The target is ferredoxin from Thermoprotei.

Target sequence: MAKVVVDKESCIACGVCWALAPDIFELDPVSGKTRVRDPYKKNDDEKQSVGEVPDDLAEVAKNAAASCPTGSIKVE

Starting minibinder sequence: SPSPVSKEEVNEAYVIALKKMIKIVEDIKNGKDERSKKDIRRFVRNRLKGHRKFLEEFGDELSDEAKELLKEVIELLEEILKELN

This is the structural model for those sequences.
């Protein structure tokens, strides 16, 4: 399992991450920013979205994080 | 380690995201969005700020298709925001 954290405060809401990794990320309809989707979501509020992904999705998550222009996604 | 995502892949992903935004804006304009005015305004403000910043910082790296869609999305979001005031 890999932990995924989206910092919604620094996210500029471009949408690249959920377009690159639609199995993991989605558009948050409240803020317009990025959030981790079910079934991987663990916690989601106005400031951040936290989830855990299985190991076979960890590389996809890291690629999306690397493509985020503001560095708003961390994969641990 | 993961392979770097190419500029071409980022552009293709952004085109997908922008096309989704156009559909969302069309639904808002056509009264098909069930969110409150307050929630739509917050959504639109956040998206508009982000798209303007992306155009400013990365616009020269965008494909012609992505840049045209981005400009269209910005205009549509501005129109919605004026109508919600």
């Amino acid at each position: 399992m890999a932990k995924v954290v989206v910092d919604k405060e620094s996210c500029i809401a471009c949408g690249v991450c959920w377009a690159l990794a639609p199995d993991i990320f989605e558009l948050d309809p409240v803020s317009g920013k990025t959030r981790v989707r079910d079934p991987y979501k663990k916690n989601d509020d106005e400031k951040q979205s936290v989830g855990e992904v299985p190991d076979d999705l960890a590389e996809v998550a890291k690629n999306a994080a690397a493509s985020c222009p503001t560095g708003s996604i961390k994969v641990e | 380690s993961p392979s770097p995502v190419s500029k071409e892949e980022v552009n293709e992903a952004y085109v997908i995201a922008l096309k989704k935004m156009i559909k969302i804006v069309e639904d808002i304009k056509n009264g098909k969005d069930e969110r409150s005015k307050k929630d739509i305004r917050r959504f639109v403000r956040n998206r508009l700020k982000g798209h303007r910043k992306f155009l400013e910082e990365f616009g020269d790296e965008l494909s012609d298709e992505a840049k045209e869609l981005l400009k269209e999305v910005i205009e549509l979001l501005e129109e919605i925001l004026k109508e919600l005031n």

All structures and effects on binding here are computed, and none has been tested by experiment.

## Variant 1

In p.Arg42Ala/p.Phe54Arg, both sites lie in binder helix 2. Arg42 grazes target Val30, Ser31 and Glu46, while Phe54 rests on target Ile12, Cys14 and Pro69. Engineered into the starting design, the pair is predicted to loosen binding. No reliable pose emerges. Arginine plausibly suits this nonpolar patch poorly, though its effect is not isolated. The start remains the working design.

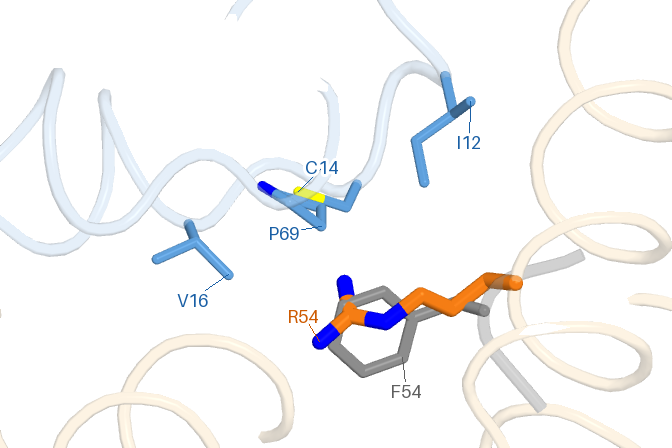
Binder p.Phe54Arg, with the old side chain gray, the new one orange, and target Ile12, Cys14, Val16 and Pro69 blue. Here and below, any dashes link polar atoms that lie close in one sampled model; the text follows the consensus of the predictions, so the two can differ.

## Variant 2

The mutation p.Val10Met lengthens a helix 1 side chain that touches target Val16. Predicted binding is essentially preserved. Methionine keeps that contact, while binder Pro4 gains target Ala66 and binder Val5 loses target Asn63, perhaps an even trade. Valine stays.

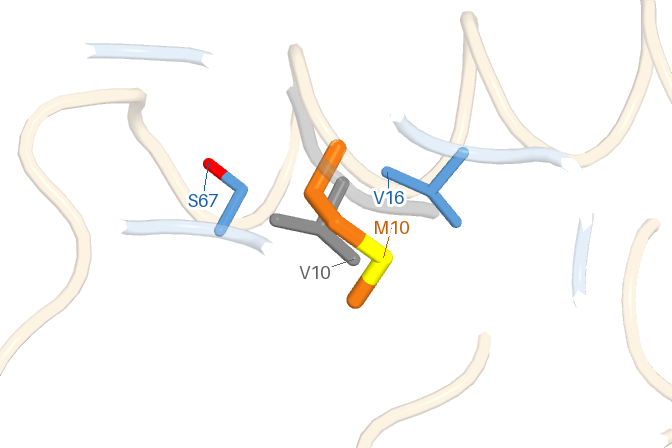
Binder p.Val10Met with target Val16 and Ser67.

## Variant 3

Next is p.Ser3Asn/p.Ala17Leu/p.Asn46Asp. Binder loop residue Ser3 brushes target Asn63, and Ala17 in helix 1 sits against target Gly15 and Trp18. Asn46 in helix 2 contacts target Ser31 and Lys33, hydrogen-bonding to the serine's backbone. Should these mutations be adopted, the target is expected to be held far more weakly. The complex cannot be modeled with confidence. Crowding at 17 or a lost hydrogen-bond donor at 46 could be responsible.

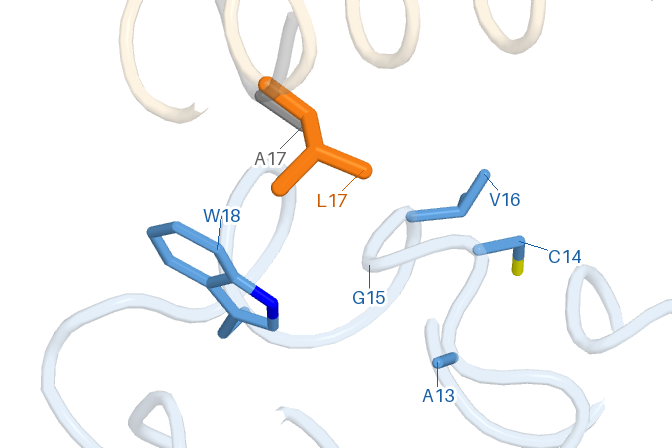
Binder p.Ala17Leu with target Ala13, Cys14, Gly15, Val16 and Trp18.

## Variant 4

The pair p.Tyr14Met/p.Phe43Tyr alters binder Tyr14 in helix 1, which covers target Cys14 and Val16, and Phe43 in helix 2, which meets target Leu27, Pro29 and Gly32. Set against the working design, this variant is a much weaker predicted binder. Its placement is uncertain, so the cost could come from removing one ring, adding a hydroxyl to the other, or both.

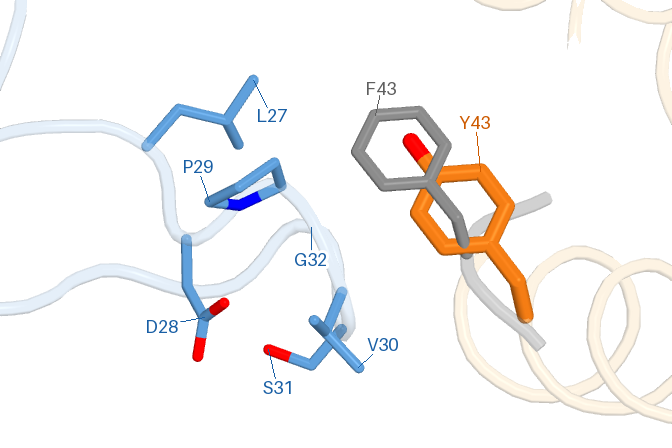
Binder p.Phe43Tyr with target Leu27 through Gly32.

## Variant 5

With p.Ala17Trp, a large ring replaces the binder methyl group facing target Gly15 and Trp18. The modeled complex is likely looser than with the working design. No dependable pose is found. Glycine lets a helix approach closely, and there is probably little room here for tryptophan.

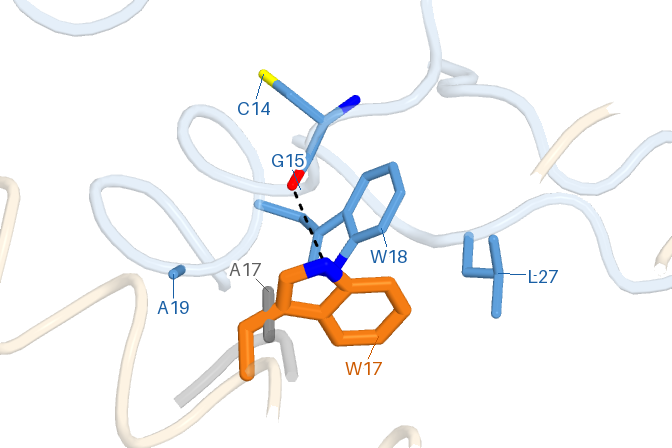
Binder p.Ala17Trp with target Cys14, Gly15, Trp18, Ala19 and Leu27.

## Variant 6

This variant carries p.Ser3Gly/p.Lys20Val/p.Arg47Gln. Binder Ser3 skims target Asn63, and Lys20 in helix 1 leans on target Trp18. Arg47 in helix 2 lies against target Ala13 and Gly32 and hydrogen-bonds to their backbones. Engineered into the working design, the mutations tighten predicted binding, and all three are carried forward.

Binder Gly3 makes a backbone hydrogen bond to target Asn63, Val20 keeps the tryptophan contact, and Gln47 retains arginine's hydrogen bonds without its packing. Binder Phe43 loses target Pro29. A more pliable loop may help, as may shorter, uncharged side chains doing similar jobs, but the contributions cannot be separated.

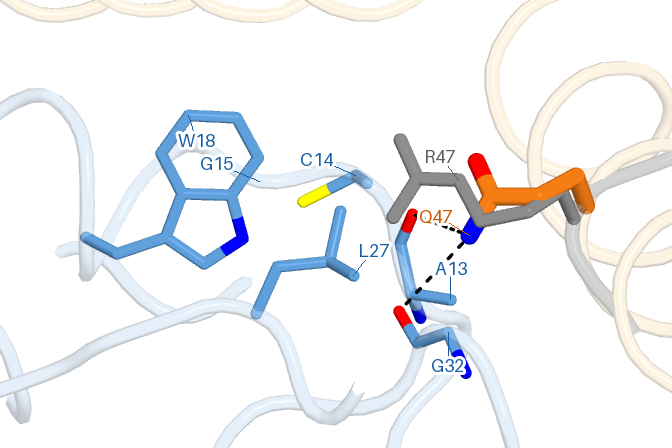
Binder p.Arg47Gln with target Ala13, Cys14, Gly15, Trp18, Leu27 and Gly32.

## Variant 7

In p.Ser1Thr/p.Gln47Tyr/p.Phe54Met, the binder sites are terminal Ser1, lightly touching target Asn63; Gln47, bonded to the backbone of target Ala13 and Gly32; and Phe54, on target Ile12, Cys14 and Pro69. Computed binding under these mutations is impaired.

Thr1 has no lasting contact, and Met54 keeps phenylalanine's partners. Tyr47 lies against target Ala13, Leu27 and Gly32 but hydrogen-bonds only to Gly32. A ring may suit this backbone site less well than an amide, though the other changes could contribute.

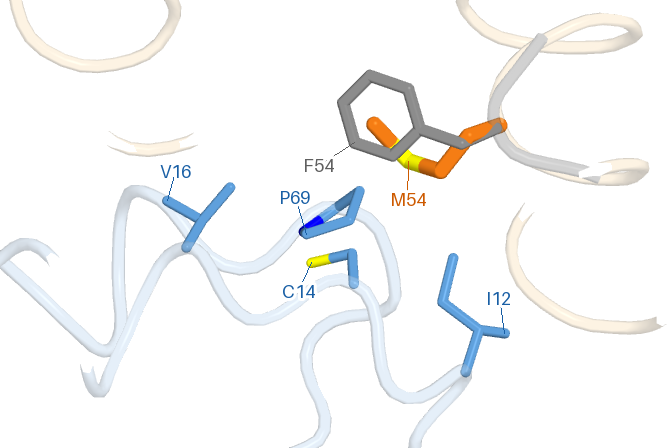
Binder p.Phe54Met with target Ile12, Cys14, Val16 and Pro69.

## Variant 8

The mutation p.Gly50Trp adds bulk where binder helix 2 only just reaches target Ile12. Should it be adopted, the target is predicted to be held much more weakly. Trp50 contacts target Ile12, Ala13 and Lys33, but binder Asn46 and Gln47 lose their hydrogen bonds to target Ser31 and Gly32, respectively, and binder Phe54 leaves target Pro69. The ring seems to wedge the helix away from its other partners.

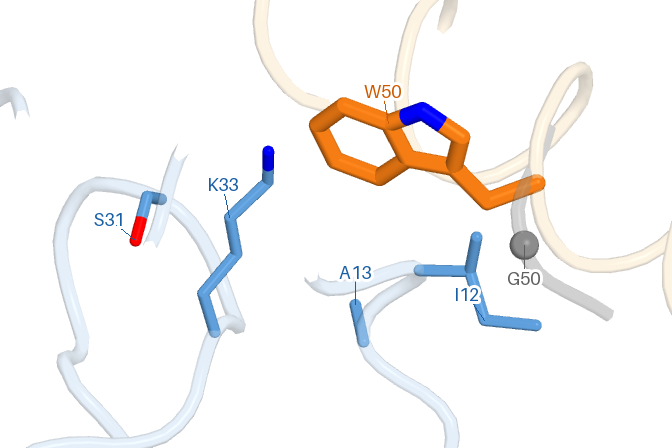
Binder p.Gly50Trp with target Ile12, Ala13, Ser31 and Lys33.

## Variant 9

With p.Ala17Met, a long, flexible side chain replaces the binder alanine on target Gly15 and Trp18. Set against the working design, the variant is a far weaker binder in the model. Methionine keeps both partners, but binder Ile16 loses target Ala19, and binder Phe54 trades target Ile12 for Val16. Making room for it apparently shifts the wider interface.

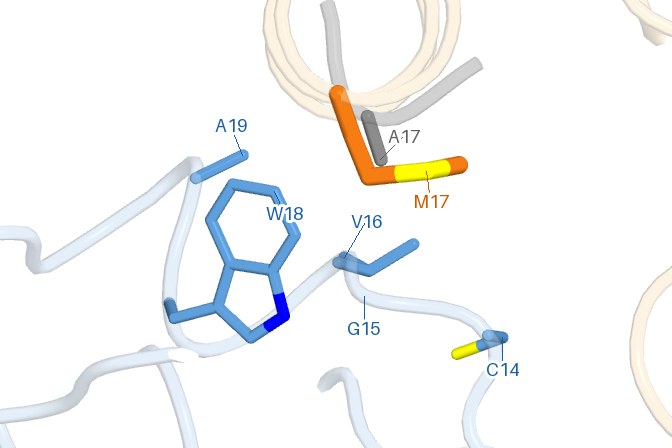
Binder p.Ala17Met with target Cys14, Gly15, Val16, Trp18 and Ala19.

## Variant 10

The pair p.Met21Thr/p.Arg42Leu changes binder Met21 in helix 1, which grazes target Leu27, and Arg42, which grazes target Val30 and Glu46. The predicted complex is likely tighter, and this becomes the working design. Thr21 makes no persistent target contact, and Leu42 only brushes target Val30 and Ser31, so the contacts do not explain the gain.

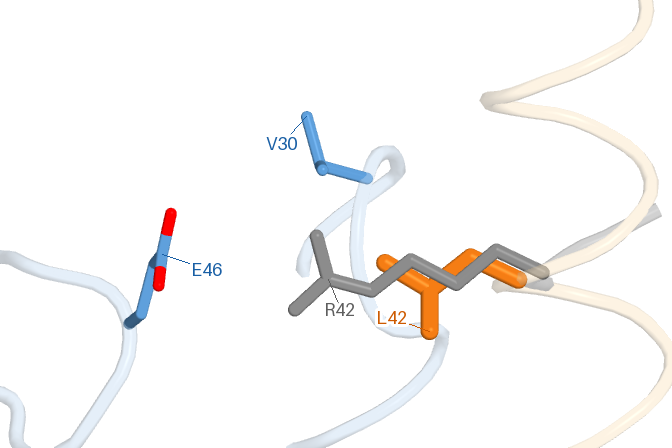
Binder p.Arg42Leu with target Val30 and Glu46.

## Variant 11

Next comes p.Gly3Leu/p.His51Met. Binder Gly3 has a backbone hydrogen bond to target Asn63, and His51 in helix 2 rests on target Cys14. Built into the working design, the pair loosens computed binding. Leu3 scarcely reaches Asn63, Met51 has no stable target partner, and binder Gln47 loses its bond to target Ala13. Either mutation could be costly, since each gives up an existing contact.

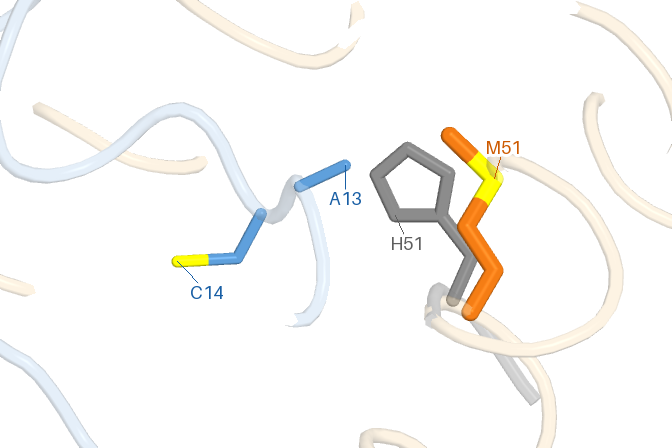
Binder p.His51Met with target Ala13 and Cys14.

## Variant 12

In p.Pro2Ser/p.Phe43Ile/p.His51Met, binder loop residue Pro2 starts in faint contact with target Glu59 and Asn63, Phe43 sits on target Leu27 and Gly32, and His51 on target Cys14. Predicted binding is severely impaired. No trustworthy arrangement results. Branched isoleucine may be a poor substitute for a flat ring, although the histidine replacement is also suspect.

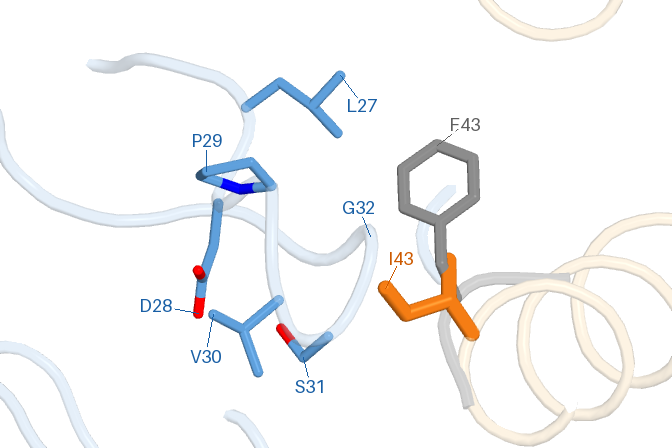
Binder p.Phe43Ile, laid onto the earlier design's pose, with target Leu27 through Gly32.

## Variant 13

The mutation p.Asn46Gln adds a methylene to the binder side chain that hydrogen-bonds to the backbone of target Ser31 and touches target Lys33. Should it be adopted, a far weaker hold on the target is expected. Gln46 touches Ser31 but loses the bond and the lysine contact. Binder Phe43 exchanges target Leu27 for Ser31, and binder His51 loses target Cys14. The amide is unchanged, so its reach is probably what matters.

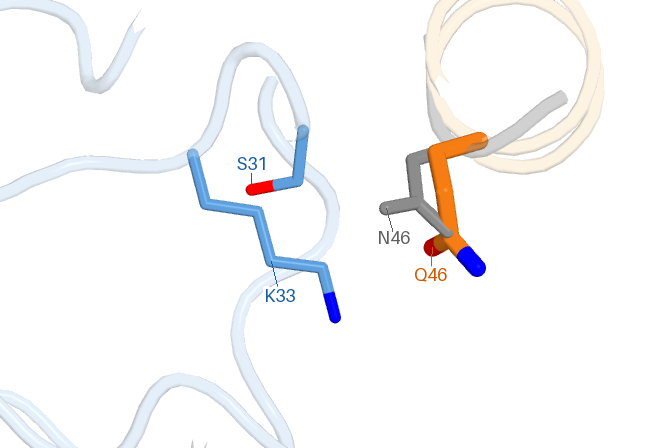
Binder p.Asn46Gln with target Ser31 and Lys33.

## Variant 14

Here p.Ala17Leu appears alone, at the binder position facing target Gly15 and Trp18. Compared with the working design, the variant is predicted to be a far weaker binder. It settles into no convincing pose. Leucine is thus damaging without its companions from variant 3, consistent with a space too tight for larger side chains.

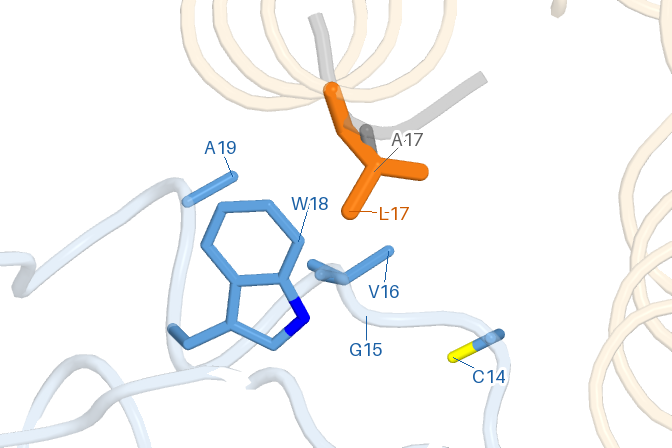
Binder p.Ala17Leu with target Cys14, Gly15, Val16, Trp18 and Ala19.

## Variant 15

The pair p.Phe43Asn/p.Asn46Asp replaces the binder ring on target Leu27 and Gly32 and the amide that bonds to target Ser31 beside Lys33. The modeled complex is likely much looser than with the working design.

Asp46 forms a salt bridge with target Lys33 but lacks the Ser31 bond, and Asn43 merely skims target Val30 and Ser31. Binder Gln47 loses its bonds to the backbone of target Ala13 and Gly32, while binder loop residue Arg35 moves its bond from target Pro29 to Val30. The new charge pair apparently cannot repay the lost packing and hydrogen bonds.

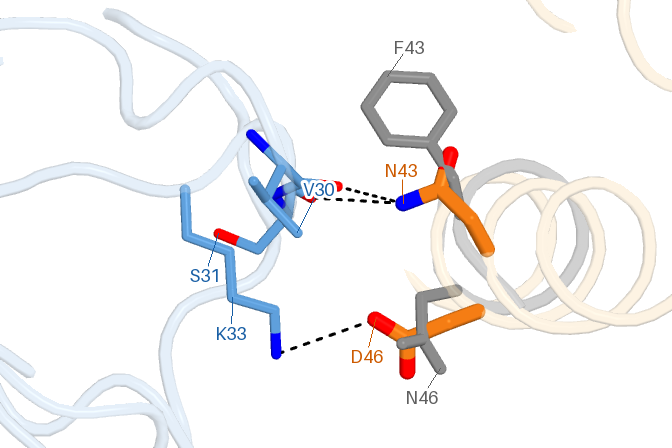
Binder p.Phe43Asn/p.Asn46Asp with target Val30, Ser31 and Lys33, the old binder laid onto the new pose.

## Variant 16

With p.Phe54Leu, an aliphatic side chain replaces the binder ring on target Ile12, Cys14 and Pro69. Engineered into the working design, the mutation is predicted to tighten binding, and it is kept.

Leu54 retains only Ile12, while binder Phe58, a turn along helix 2, gains target Ile12 and Thr70. Binder Val10 loses target Val16, binder Ala13 loses target Ala19, and binder Gln47 loses its bond to target Ala13. Compact leucine may let Phe58 settle closer, though these mixed changes explain the gain only partly.

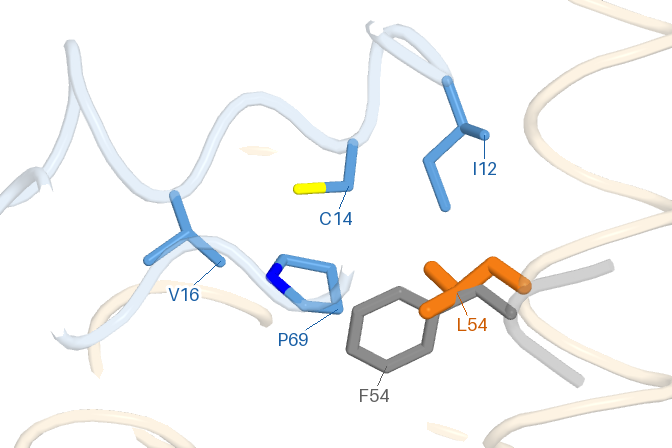
Binder p.Phe54Leu with target Ile12, Cys14, Val16 and Pro69.

## Variant 17

The mutation p.Ser1Arg alters the binder's first residue, which now hydrogen-bonds to target Glu59. Modeled binding is greatly impaired. Arg1 finds no steady partner, despite a charge opposite to glutamate's. Losing the bond may contribute, but it hardly explains so large an effect.

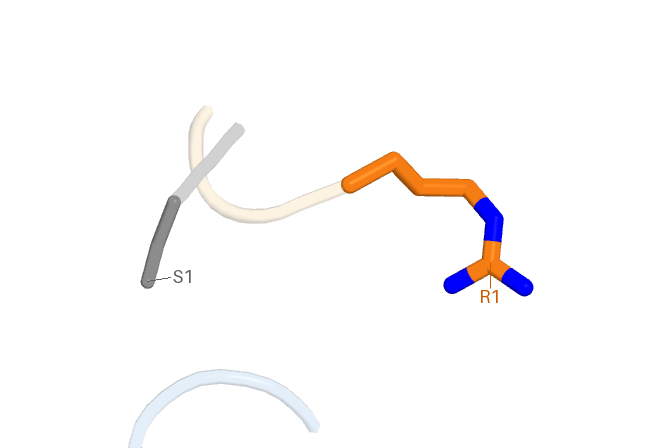
Binder p.Ser1Arg, the old binder laid onto the new pose, with no target residue close enough to draw.

## Variant 18

With p.Glu57Asp, an acidic helix 2 residue lacking any steady target contact is shortened. Should it be adopted, the target is expected to be held about equally tightly. Asp57 also stays clear of the target, which probably explains the tolerance, although binder Leu54 gains target Cys14. Glutamate stays.

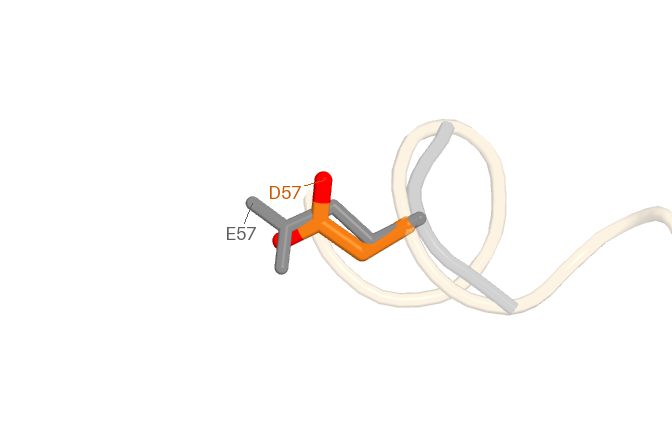
Binder p.Glu57Asp, with no target residue near enough to be drawn.

## The resulting design

The best design is variant 16, carrying p.Ser3Gly/p.Lys20Val/p.Met21Thr/p.Arg42Leu/p.Arg47Gln/p.Phe54Leu. Its predicted binding is far better than the start's, and its interface is modeled with confidence.

Final sequence: SPGPVSKEEVNEAYVIALKVTIKIVEDIKNGKDERSKKDIRLFVRNQLKGHRKLLEEFGDELSDEAKELLKEVIELLEEILKELN

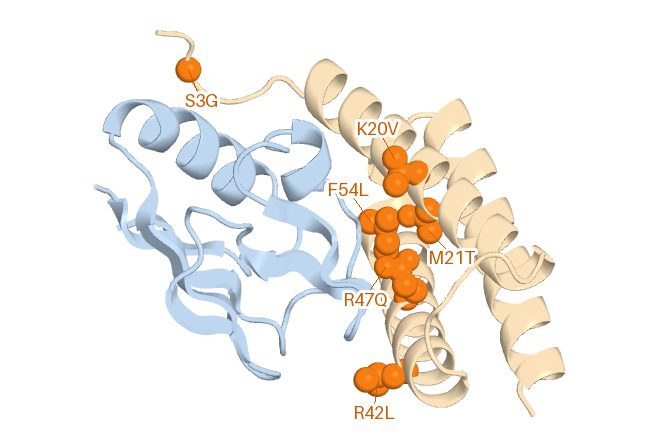
The whole final complex, with the target pale blue, the binder pale orange, and side chains that differ from the start as orange spheres.

## What this target wants

On binder helix 1, the predictions favor a small residue at 17, where alanine fits against target Gly15 and Trp18 and leucine, methionine and tryptophan each do worse. Around it, binder Ala13, Tyr14, Ile16 and Val20 cover a largely nonpolar surface of target Cys14, Val16, Trp18, Ala19 and Leu20.

On helix 2, they favor neutral amides that reach the target's backbone: Asn46 to target Ser31, where even glutamine appears too long, and Gln47 to target Gly32. Phenylalanine seems preferred at 43, over target Leu27, Pro29 and Gly32, although positions 43 and 47 change only alongside others. Binder Leu54 and Phe58 supply nonpolar packing on target Ile12, with Phe58 extending to target Pro69 and Thr70.

At the binder's N-terminus, the models favor Ser1 near target Glu59 and retain Val5 against target Leu20 and Asn63. Binder Gly3, Val20, Thr21 and Leu42 are supported only as members of groups, as is keeping His51. The predictions argue against bulk at 17 or 50, arginine at 1, and new packing or salt bridges that cost the hydrogen bonds to the backbone of target Ser31 and Gly32.